Interviewer: The target is a FeoA-like domain protein from Hyphomicrobiaceae, a family of bacteria. Where is the site?

Designer: It spans the N-terminal tail, a helix and neighbouring strands and loops. Everything here, structures and binding outcomes alike, is computed rather than measured.

Interviewer: The target sequence is: MSAGGLPLAMAGTDERVKVVAVSGDQNDQRRLFDLGIVVGKELTVTQRQTDGRMVVALGDLRLALGVGVTRKILVVPVSDVETR

The starting antibody Fv, our first baseline, is: VH: QVQLQQSDAELVKPGASVKISCKASGYFFLQYLYHWAKQKPEQGLEWIGYIGPYKGDTKYNEKFKGKATLTADKSSSTAYMQLNSLTSEDSAVYFCKRDLPDHWGQGTTLTVSS VL: DIQMTQSPASLSVSVGETVTITCRASENIKKYLAWYQQKQGKSPQLLVYAADELEDGVPSRFSGSGSGTQYSLKINSLQSEDFGSYYCQHALYPPWTFGGGTRLEIK

In silico complex, binder last:
Amino acid sequence: MSAGGLPLAMAGTDERVKVVAVSGDQNDQRRLFDLGIVVGKELTVTQRQTDGRMVVALGDLRLALGVGVTRKILVVPVSDVETR
Amino acid sequence: QVQLQQSDAELVKPGASVKISCKASGYFFLQYLYHWAKQKPEQGLEWIGYIGPYKGDTKYNEKFKGKATLTADKSSSTAYMQLNSLTSEDSAVYFCKRDLPDHWGQGTTLTVSS
Amino acid sequence: DIQMTQSPASLSVSVGETVTITCRASENIKKYLAWYQQKQGKSPQLLVYAADELEDGVPSRFSGSGSGTQYSLKINSLQSEDFGSYYCQHALYPPWTFGGGTRLEIK
Repeated sequence: MSAGGLPLAMAGTDERVKVVAVSGDQNDQRRLFDLGIVVGKELTVTQRQTDGRMVVALGDLRLALGVGVTRKILVVPVSDVETR
Repeated sequence: QVQLQQSDAELVKPGASVKISCKASGYFFLQYLYHWAKQKPEQGLEWIGYIGPYKGDTKYNEKFKGKATLTADKSSSTAYMQLNSLTSEDSAVYFCKRDLPDHWGQGTTLTVSS
Repeated sequence: DIQMTQSPASLSVSVGETVTITCRASENIKKYLAWYQQKQGKSPQLLVYAADELEDGVPSRFSGSGSGTQYSLKINSLQSEDFGSYYCQHALYPPWTFGGGTRLEIK
């Protein structure tokens, strides 16, 4: 049983991660869902700023995420074995 | 109110199958993973696996592959776990939960008795 | 698989004491660790995630710490409602295994 993801804001550049939770209220969860950030999806951090702003890759899609959002998305790492 | 309501306790014979339900209400069902765990009396917890209900993606602990099957029904906001070929070793309390914010079902007691 | 070694297995303490429970992971789990409390006959409840983040509604007398392979849950000024079992769980790579648990009893 895992509630142990880390905020996406803590992920490093080029890290592949899986979204395991989206904190925040129901409006935040629906908004992120509509953008394609769905629990279970994998993403890669392609750029990050020291303040926690990020660009992530969701397959072919690139999304710029603000600090408020990157703190609300909880992720776990994806290993090469698990991606197979 | 956020709720995860699990199905009632089961008393079954060896060799049978059981399907435990976990009905969510009061929140956006599709934006959570639903995990399952096993707890035998006076023993620790074992992680069984999870399901993401939007795409139906699953991940299993290898120990439970072939024993447990996880499914979800989007229209009823319900996650399910089927346990097959039951033996006395399967007698336990089974929990479902969503991840953050943390919320657990009340548990479903399974007793496999000849 | 990553193994979690939790200690102590049980502990008898008095109300008002400070308690520390530890978990050691078989490899670096990079703060992907949660702590749960389970009272007799009840479901577990999350206390701490990400090694040191307190879940909403959890009293501030609980705190998590650690990095790498060594993690701790500290309970300051133990209250009567804190007795029960405690489990750690890692969340790095599946299977997301639990520690063996710590039963906290009234002395």

Designer: Numbering is sequential along each chain. HC and LC mark the binder's heavy and light chains, and unmarked residues are the target's.

Interviewer: Would leucine in place of both LC Lys31 and LC Tyr32 tighten or loosen the grip?

Designer: Loosen it greatly, by prediction. LC Lys31 only brushes Leu6, but LC Tyr32 rests against Gly5, Leu6, Val76 and Pro77. The candidate finds no reliable pose. Losing that broad ring is a plausible cause, though the swaps aren't tested separately.

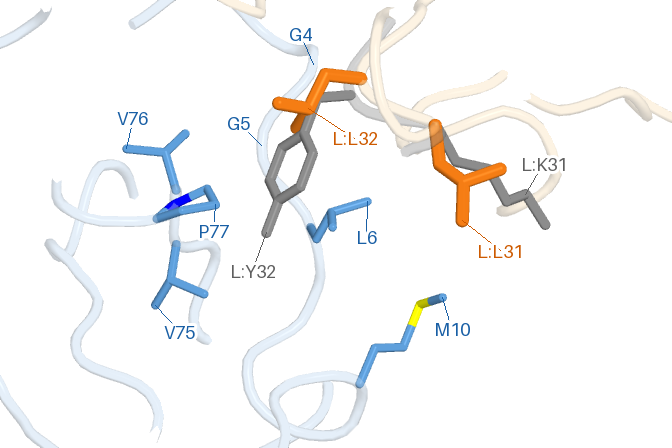
Leucines in place of LC Lys31 and LC Tyr32 near Gly5, Leu6, Val76 and Pro77, with old side chains gray, new ones orange and target residues blue. Only one of the repeated predictions is pictured each time, with dashes for its possible hydrogen bonds; some don't hold up in repeat predictions, and the text doesn't count them.

Interviewer: Can a candidate with arginine in place of LC Tyr49 out-bind the baseline?

Designer: Yes, it's predicted to, and it becomes the baseline. At this framework position, tyrosine merely grazes Ala3, Gly4, Gly5 and Leu74, while arginine settles against Ala3. Its long, flexible side chain may fit the tail better.

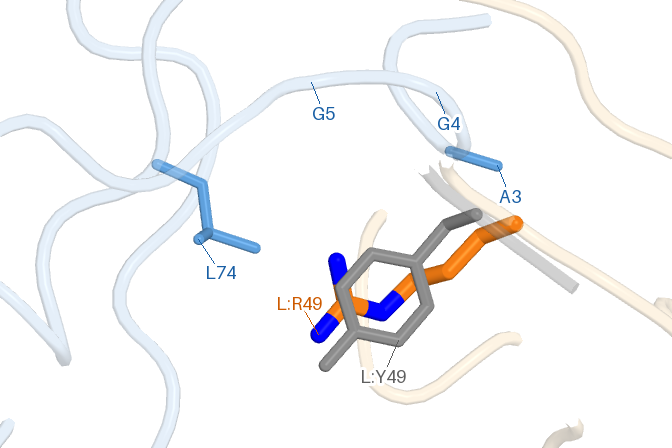
Arginine in place of LC Tyr49, with Ala3, Gly4, Gly5 and Leu74.

Interviewer: What's the effect of arginine in place of HC Tyr27 and valine in place of HC Leu33?

Designer: Negative, and strongly so in the model. HC Tyr27 hardly reaches Gln26, whereas HC Leu33 makes hydrophobic contact with Val20 and Val39. No convincing pose remains. Valine may be too short, but the arginine could also be responsible.

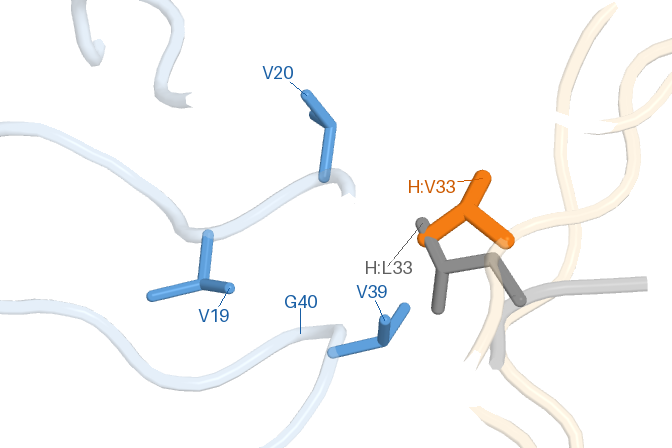
Valine in place of HC Leu33, near Val20 and Val39.

Interviewer: Do isoleucine in place of HC Leu30 and histidine in place of HC Asp57 improve complementarity?

Designer: No, predicted binding worsens. Isoleucine leans on Phe33 just as leucine does. The aspartate skims Gly40, and histidine holds no lasting contact. HC Lys55 also stops crowding the like-charged Lys41, which should help, so the contacts don't explain the drop.

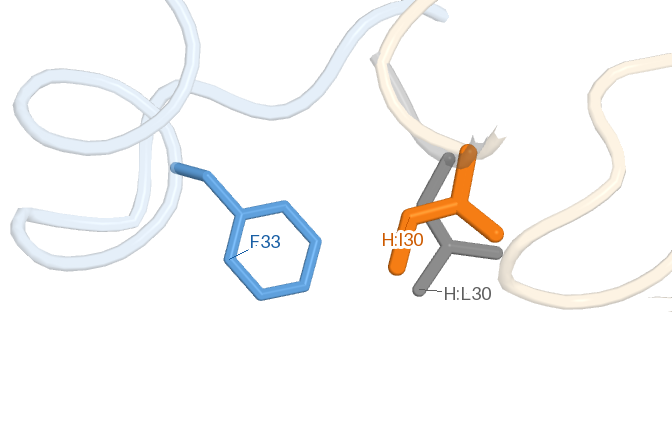
Isoleucine in place of HC Leu30, beside Phe33.

Interviewer: True or false: glutamine in place of HC Asp99 would boost affinity.

Designer: False; computed affinity falls steeply. This CDR-H3 aspartate hydrogen-bonds to both the side chain and backbone of Ser2, while glutamine only grazes Gly4 and Val20. Contacts with Ala3, Val22 and Pro77 disappear elsewhere. The longer side chain probably can't place its polar end usefully here.

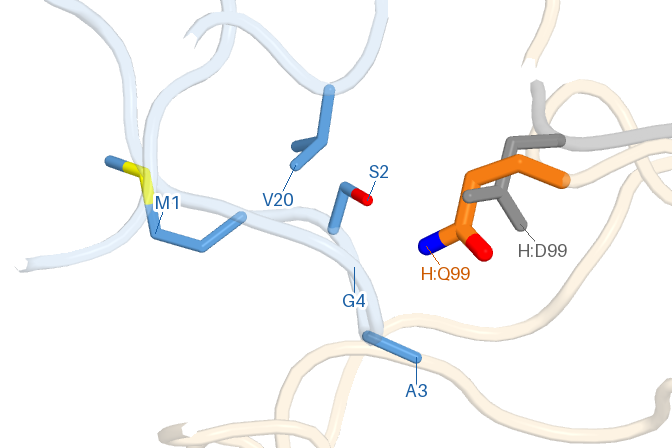
Glutamine in place of HC Asp99, with Ser2, Gly4 and Val20.

Interviewer: True or false: with isoleucine in place of HC Gly26 and tyrosine in place of HC Phe28, the candidate binds less tightly than the baseline.

Designer: True, much less tightly in the prediction, with no dependable pose. The glycine's backbone hydrogen-bonds to Gln26, and the phenylalanine lies against Arg30 and Phe33 on the helix. A branched residue could strain the loop, or the added hydroxyl could fit poorly.

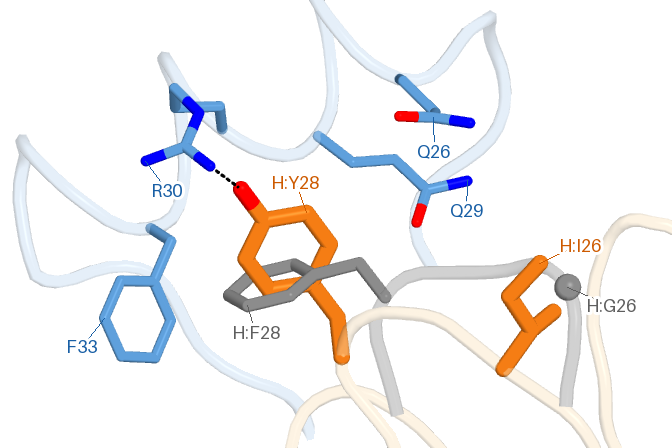
Isoleucine in place of HC Gly26 and tyrosine in place of HC Phe28, near Gln26, Arg30 and Phe33.

Interviewer: Take asparagine in place of HC Gly26, phenylalanine in place of HC Leu30, arginine in place of HC Leu33 and glutamate in place of LC Lys30. Tighter or looser?

Designer: Far looser, the model says, and it can't place the binder with confidence. The original residues meet Gln26, Phe33, the Val20 and Val39 pair and, faintly, Leu6, respectively. A charge against two valines looks costly, but any of these swaps could contribute.

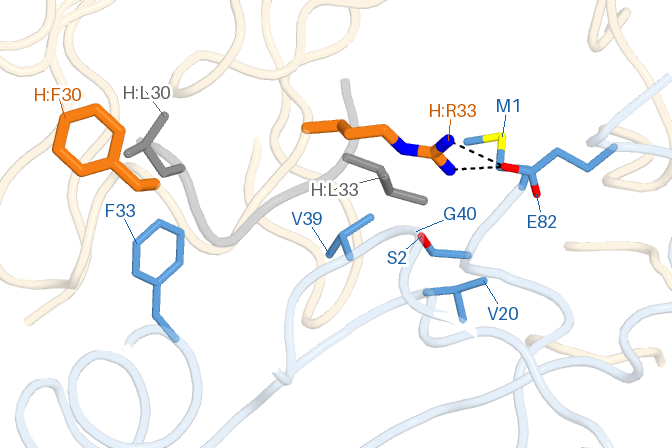
Phenylalanine in place of HC Leu30 and arginine in place of HC Leu33, with Val20, Phe33 and Val39.

Interviewer: Can a candidate beat the baseline with leucine in place of HC Phe28, tyrosine in place of HC Leu30, serine in place of HC Leu33 and phenylalanine in place of LC Tyr93?

Designer: No, it's predicted to fall far short and has no settled pose. The heavy-chain swaps alter the hydrophobic residues covering Phe33, Val20 and Val39, while LC Tyr93 lies along Pro77, Val78 and Ser79. Disrupted packing is likely, though no single swap can be blamed.

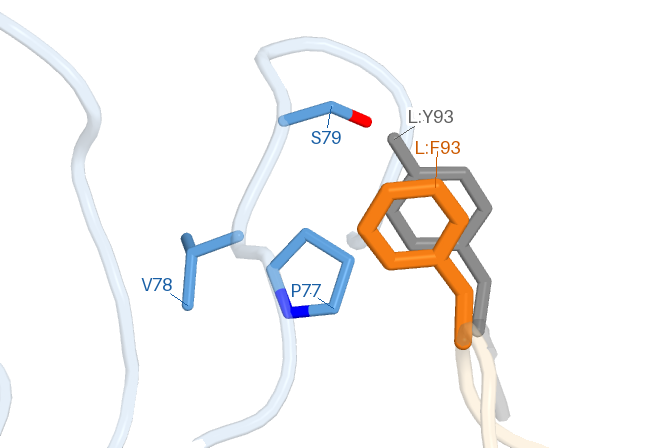
Phenylalanine in place of LC Tyr93, laid onto the baseline's pose beside Pro77, Val78 and Ser79.

Interviewer: What do serine in place of HC Tyr32 and tryptophan in place of LC Tyr32 do to binding?

Designer: Negative, by a wide computed margin. HC Tyr32 touches and hydrogen-bonds to Gln29, and LC Tyr32 bridges the tail to Val76 and Pro77. The pose becomes uncertain. Tryptophan may be too bulky, or serine may leave its loop poorly supported.

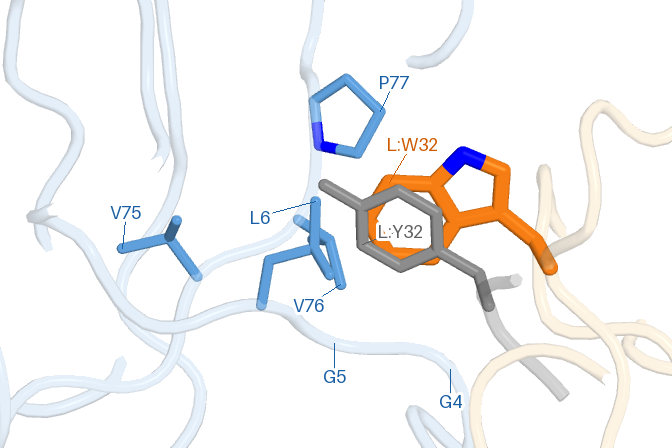
Tryptophan in place of LC Tyr32, with Gly5, Leu6, Val76 and Pro77.

Interviewer: Does proline in place of HC Tyr32 improve the fit?

Designer: No, modelled binding worsens sharply, and no trustworthy pose emerges. Proline can't make the tyrosine's hydrogen bond to Gln29. It also lacks a backbone NH and restricts the chain, which may distort CDR-H1.

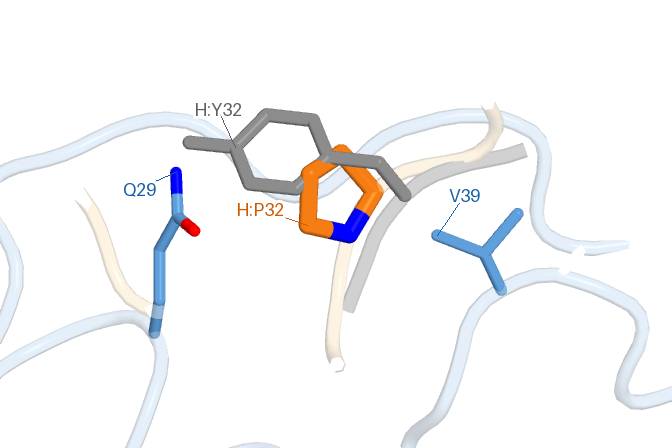
Proline in place of HC Tyr32, near Gln29 and Val39.

Interviewer: True or false: lysine in place of LC Arg49 would raise affinity.

Designer: False; predicted affinity goes down. Both residues sit against Ala3, though LC Tyr93 loses its contact with Pro77. Positive charge alone seems insufficient. Arginine's flat guanidinium group may matter, but the local contacts don't show how.

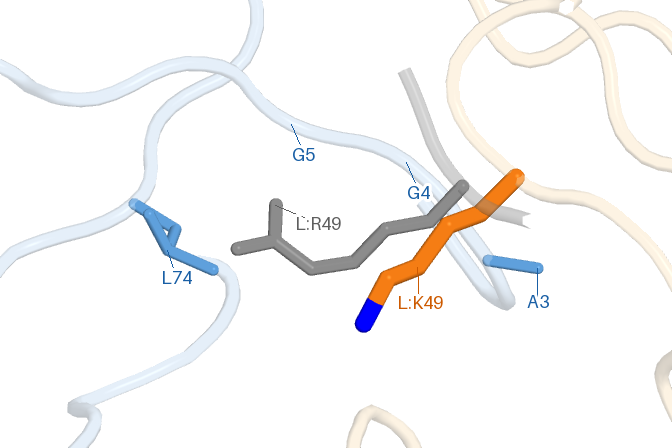
Lysine in place of LC Arg49, with Ala3, Gly4, Gly5 and Leu74.

Interviewer: True or false: isoleucine in place of HC Gln31, with tryptophan in place of LC Lys31, gives weaker binding than the baseline.

Designer: True, it's expected to be far weaker, with no credible pose. HC Gln31 nestles among Val22, Gln29, Phe33 and Val39, and hydrogen-bonds to the backbones of Gln29, Ile37 and Val39. Isoleucine's side chain can't form such bonds. LC Lys31 only skims Gly4, so I suspect the glutamine's loss, although tryptophan could clash.

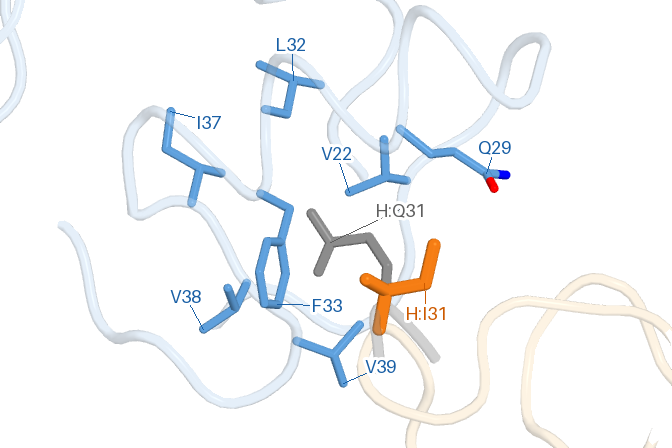
Isoleucine in place of HC Gln31, among Val22, Gln29, Phe33, Ile37 and Val39.

Interviewer: Would serine in place of LC Ala91 and threonine in place of LC Pro94 tighten or loosen the grip?

Designer: Tighten it, by prediction, and both carry into the new baseline. Alanine simply touches Gly4, whereas serine hydrogen-bonds to the backbone of Ser2. Proline has no stable contact, whereas threonine hydrogen-bonds to Glu82. LC Trp96 also gains contact with Val76. Small hydroxyl side chains seem to suit these polar partners, though the credit can't be divided.

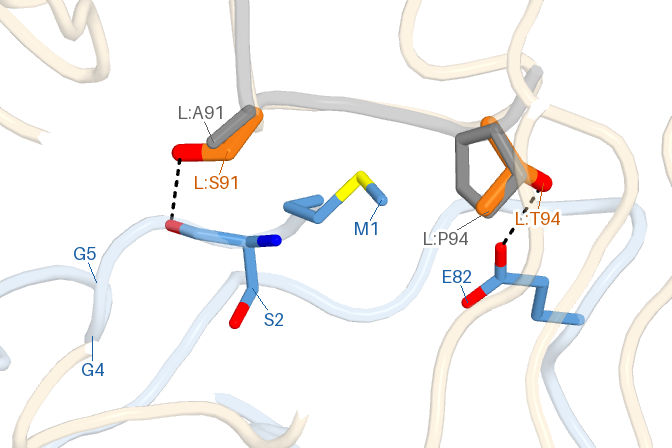
Serine in place of LC Ala91 and threonine in place of LC Pro94, with Ser2, Gly4 and Glu82.

Interviewer: Can a candidate out-bind that with asparagine in place of HC Tyr32, aspartate in place of HC Lys55, threonine in place of HC Asp99 and glycine in place of HC Leu100?

Designer: Yes, in the model it can, and it becomes the baseline. Threonine trades the aspartate's hydrogen bonds with Ser2 and Ala3 for bonds to the backbones of Gly4 and Val20, and fits against those residues and Ala21. Replacing HC Lys55 removes a likely repulsion with Lys41, and HC Asp57 gains a salt bridge to Lys18.

Asparagine gives up the tyrosine's hydrogen bond, by now to Gln26, and glycine gives up packing against Gly4 and Leu74. Both touch the target only lightly and may make room for the threonine, but the gain belongs to the set.

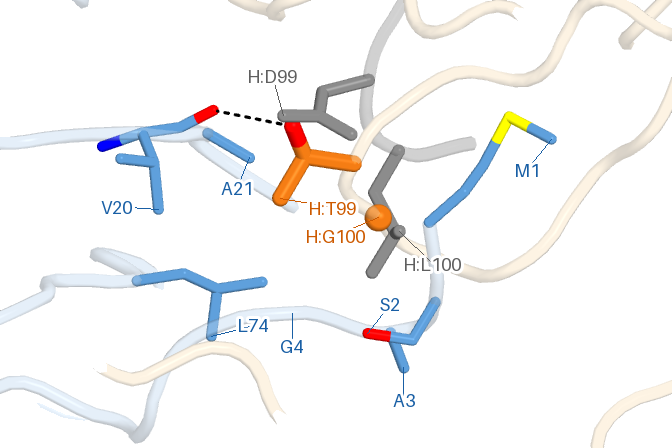
Threonine in place of HC Asp99 and glycine in place of HC Leu100, with Gly4, Val20, Ala21 and Leu74.

Interviewer: What's the effect of leucine in place of HC Asn32?

Designer: Negative, with a large predicted loss. Asparagine just brushes Val20, Ala21 and Val39. Leucine presses on Ala21, and HC Thr99 loses its packing against Gly4, Val20 and Ala21. The new contact seems to displace more valuable ones.

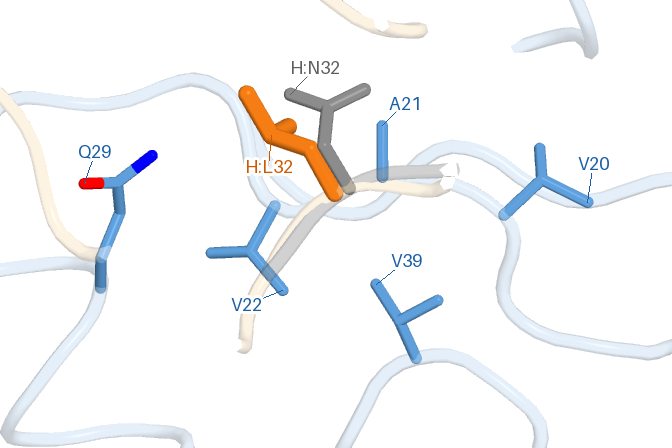
Leucine in place of HC Asn32, near Val20, Ala21 and Val39.

Interviewer: Does complementarity improve with asparagine in place of HC Tyr54, glycine in place of HC Pro101, arginine in place of LC Lys30 and valine in place of LC Tyr32?

Designer: No, computed binding worsens. Asparagine gains a hydrogen bond to the backbone of Val39, and arginine a salt bridge to Glu15. But asparagine drops Val38, glycine drops Ser23, and valine no longer reaches Val76 or Pro77. Hydrogen bonds to Lys18 and Val20 vanish elsewhere. Together, the losses apparently outweigh the gains.

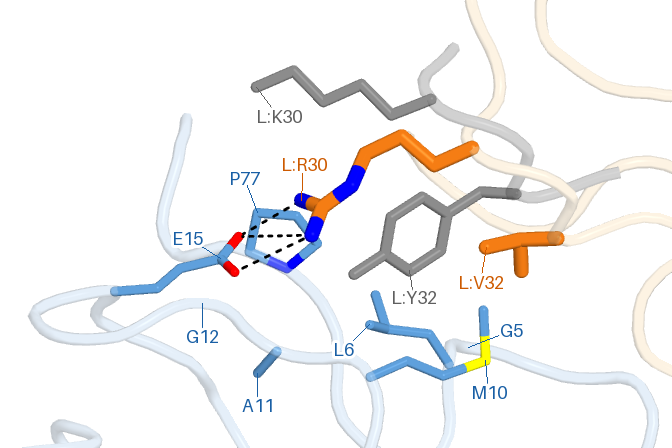
Arginine in place of LC Lys30 and valine in place of LC Tyr32, with Gly5, Leu6, Glu15 and Pro77.

Interviewer: Which design comes out best overall?

Designer: The one carrying LC Arg49, LC Ser91, LC Thr94, HC Asn32, HC Asp55, HC Thr99 and HC Gly100. It's predicted to bind far better than the start, with a confidently modelled interface. Its sequence is: VH: QVQLQQSDAELVKPGASVKISCKASGYFFLQNLYHWAKQKPEQGLEWIGYIGPYDGDTKYNEKFKGKATLTADKSSSTAYMQLNSLTSEDSAVYFCKRTGPDHWGQGTTLTVSS VL: DIQMTQSPASLSVSVGETVTITCRASENIKKYLAWYQQKQGKSPQLLVRAADELEDGVPSRFSGSGSGTQYSLKINSLQSEDFGSYYCQHSLYTPWTFGGGTRLEIK

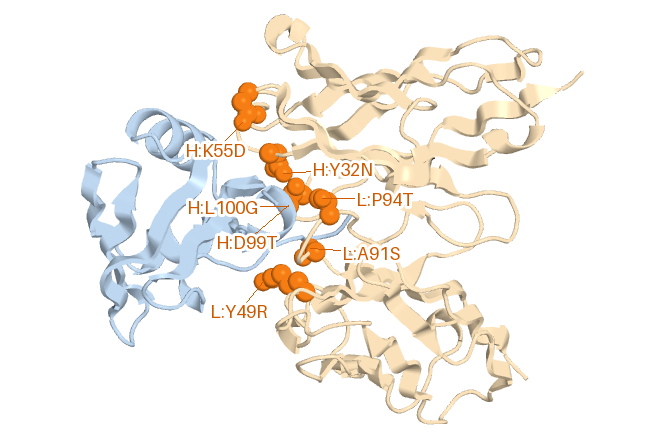
The final complex, with the target pale blue, the binder pale orange and side chains that differ from the start as orange spheres.

Interviewer: What does this target want from a binder?

Designer: The predictions favor hydrophobic cover for Phe33 from HC Phe28, HC Leu30 and HC Tyr54, with HC Leu33 on Val20 and Val39, and LC Tyr32 spanning the tail, Val76 and Pro77. Exposed backbone suits well-placed polar side chains: HC Gln31, HC Thr99 and LC Ser91. Acidic residues seem to suit the area around Lys18 and Lys41, and arginine is preferred at LC position 49.

They disfavor glutamine at HC position 99, proline at HC position 32, and leucine there alongside HC Thr99. Changing HC Gln31, HC Leu33 or LC Tyr32 also looks risky, though that evidence comes only from combined swaps.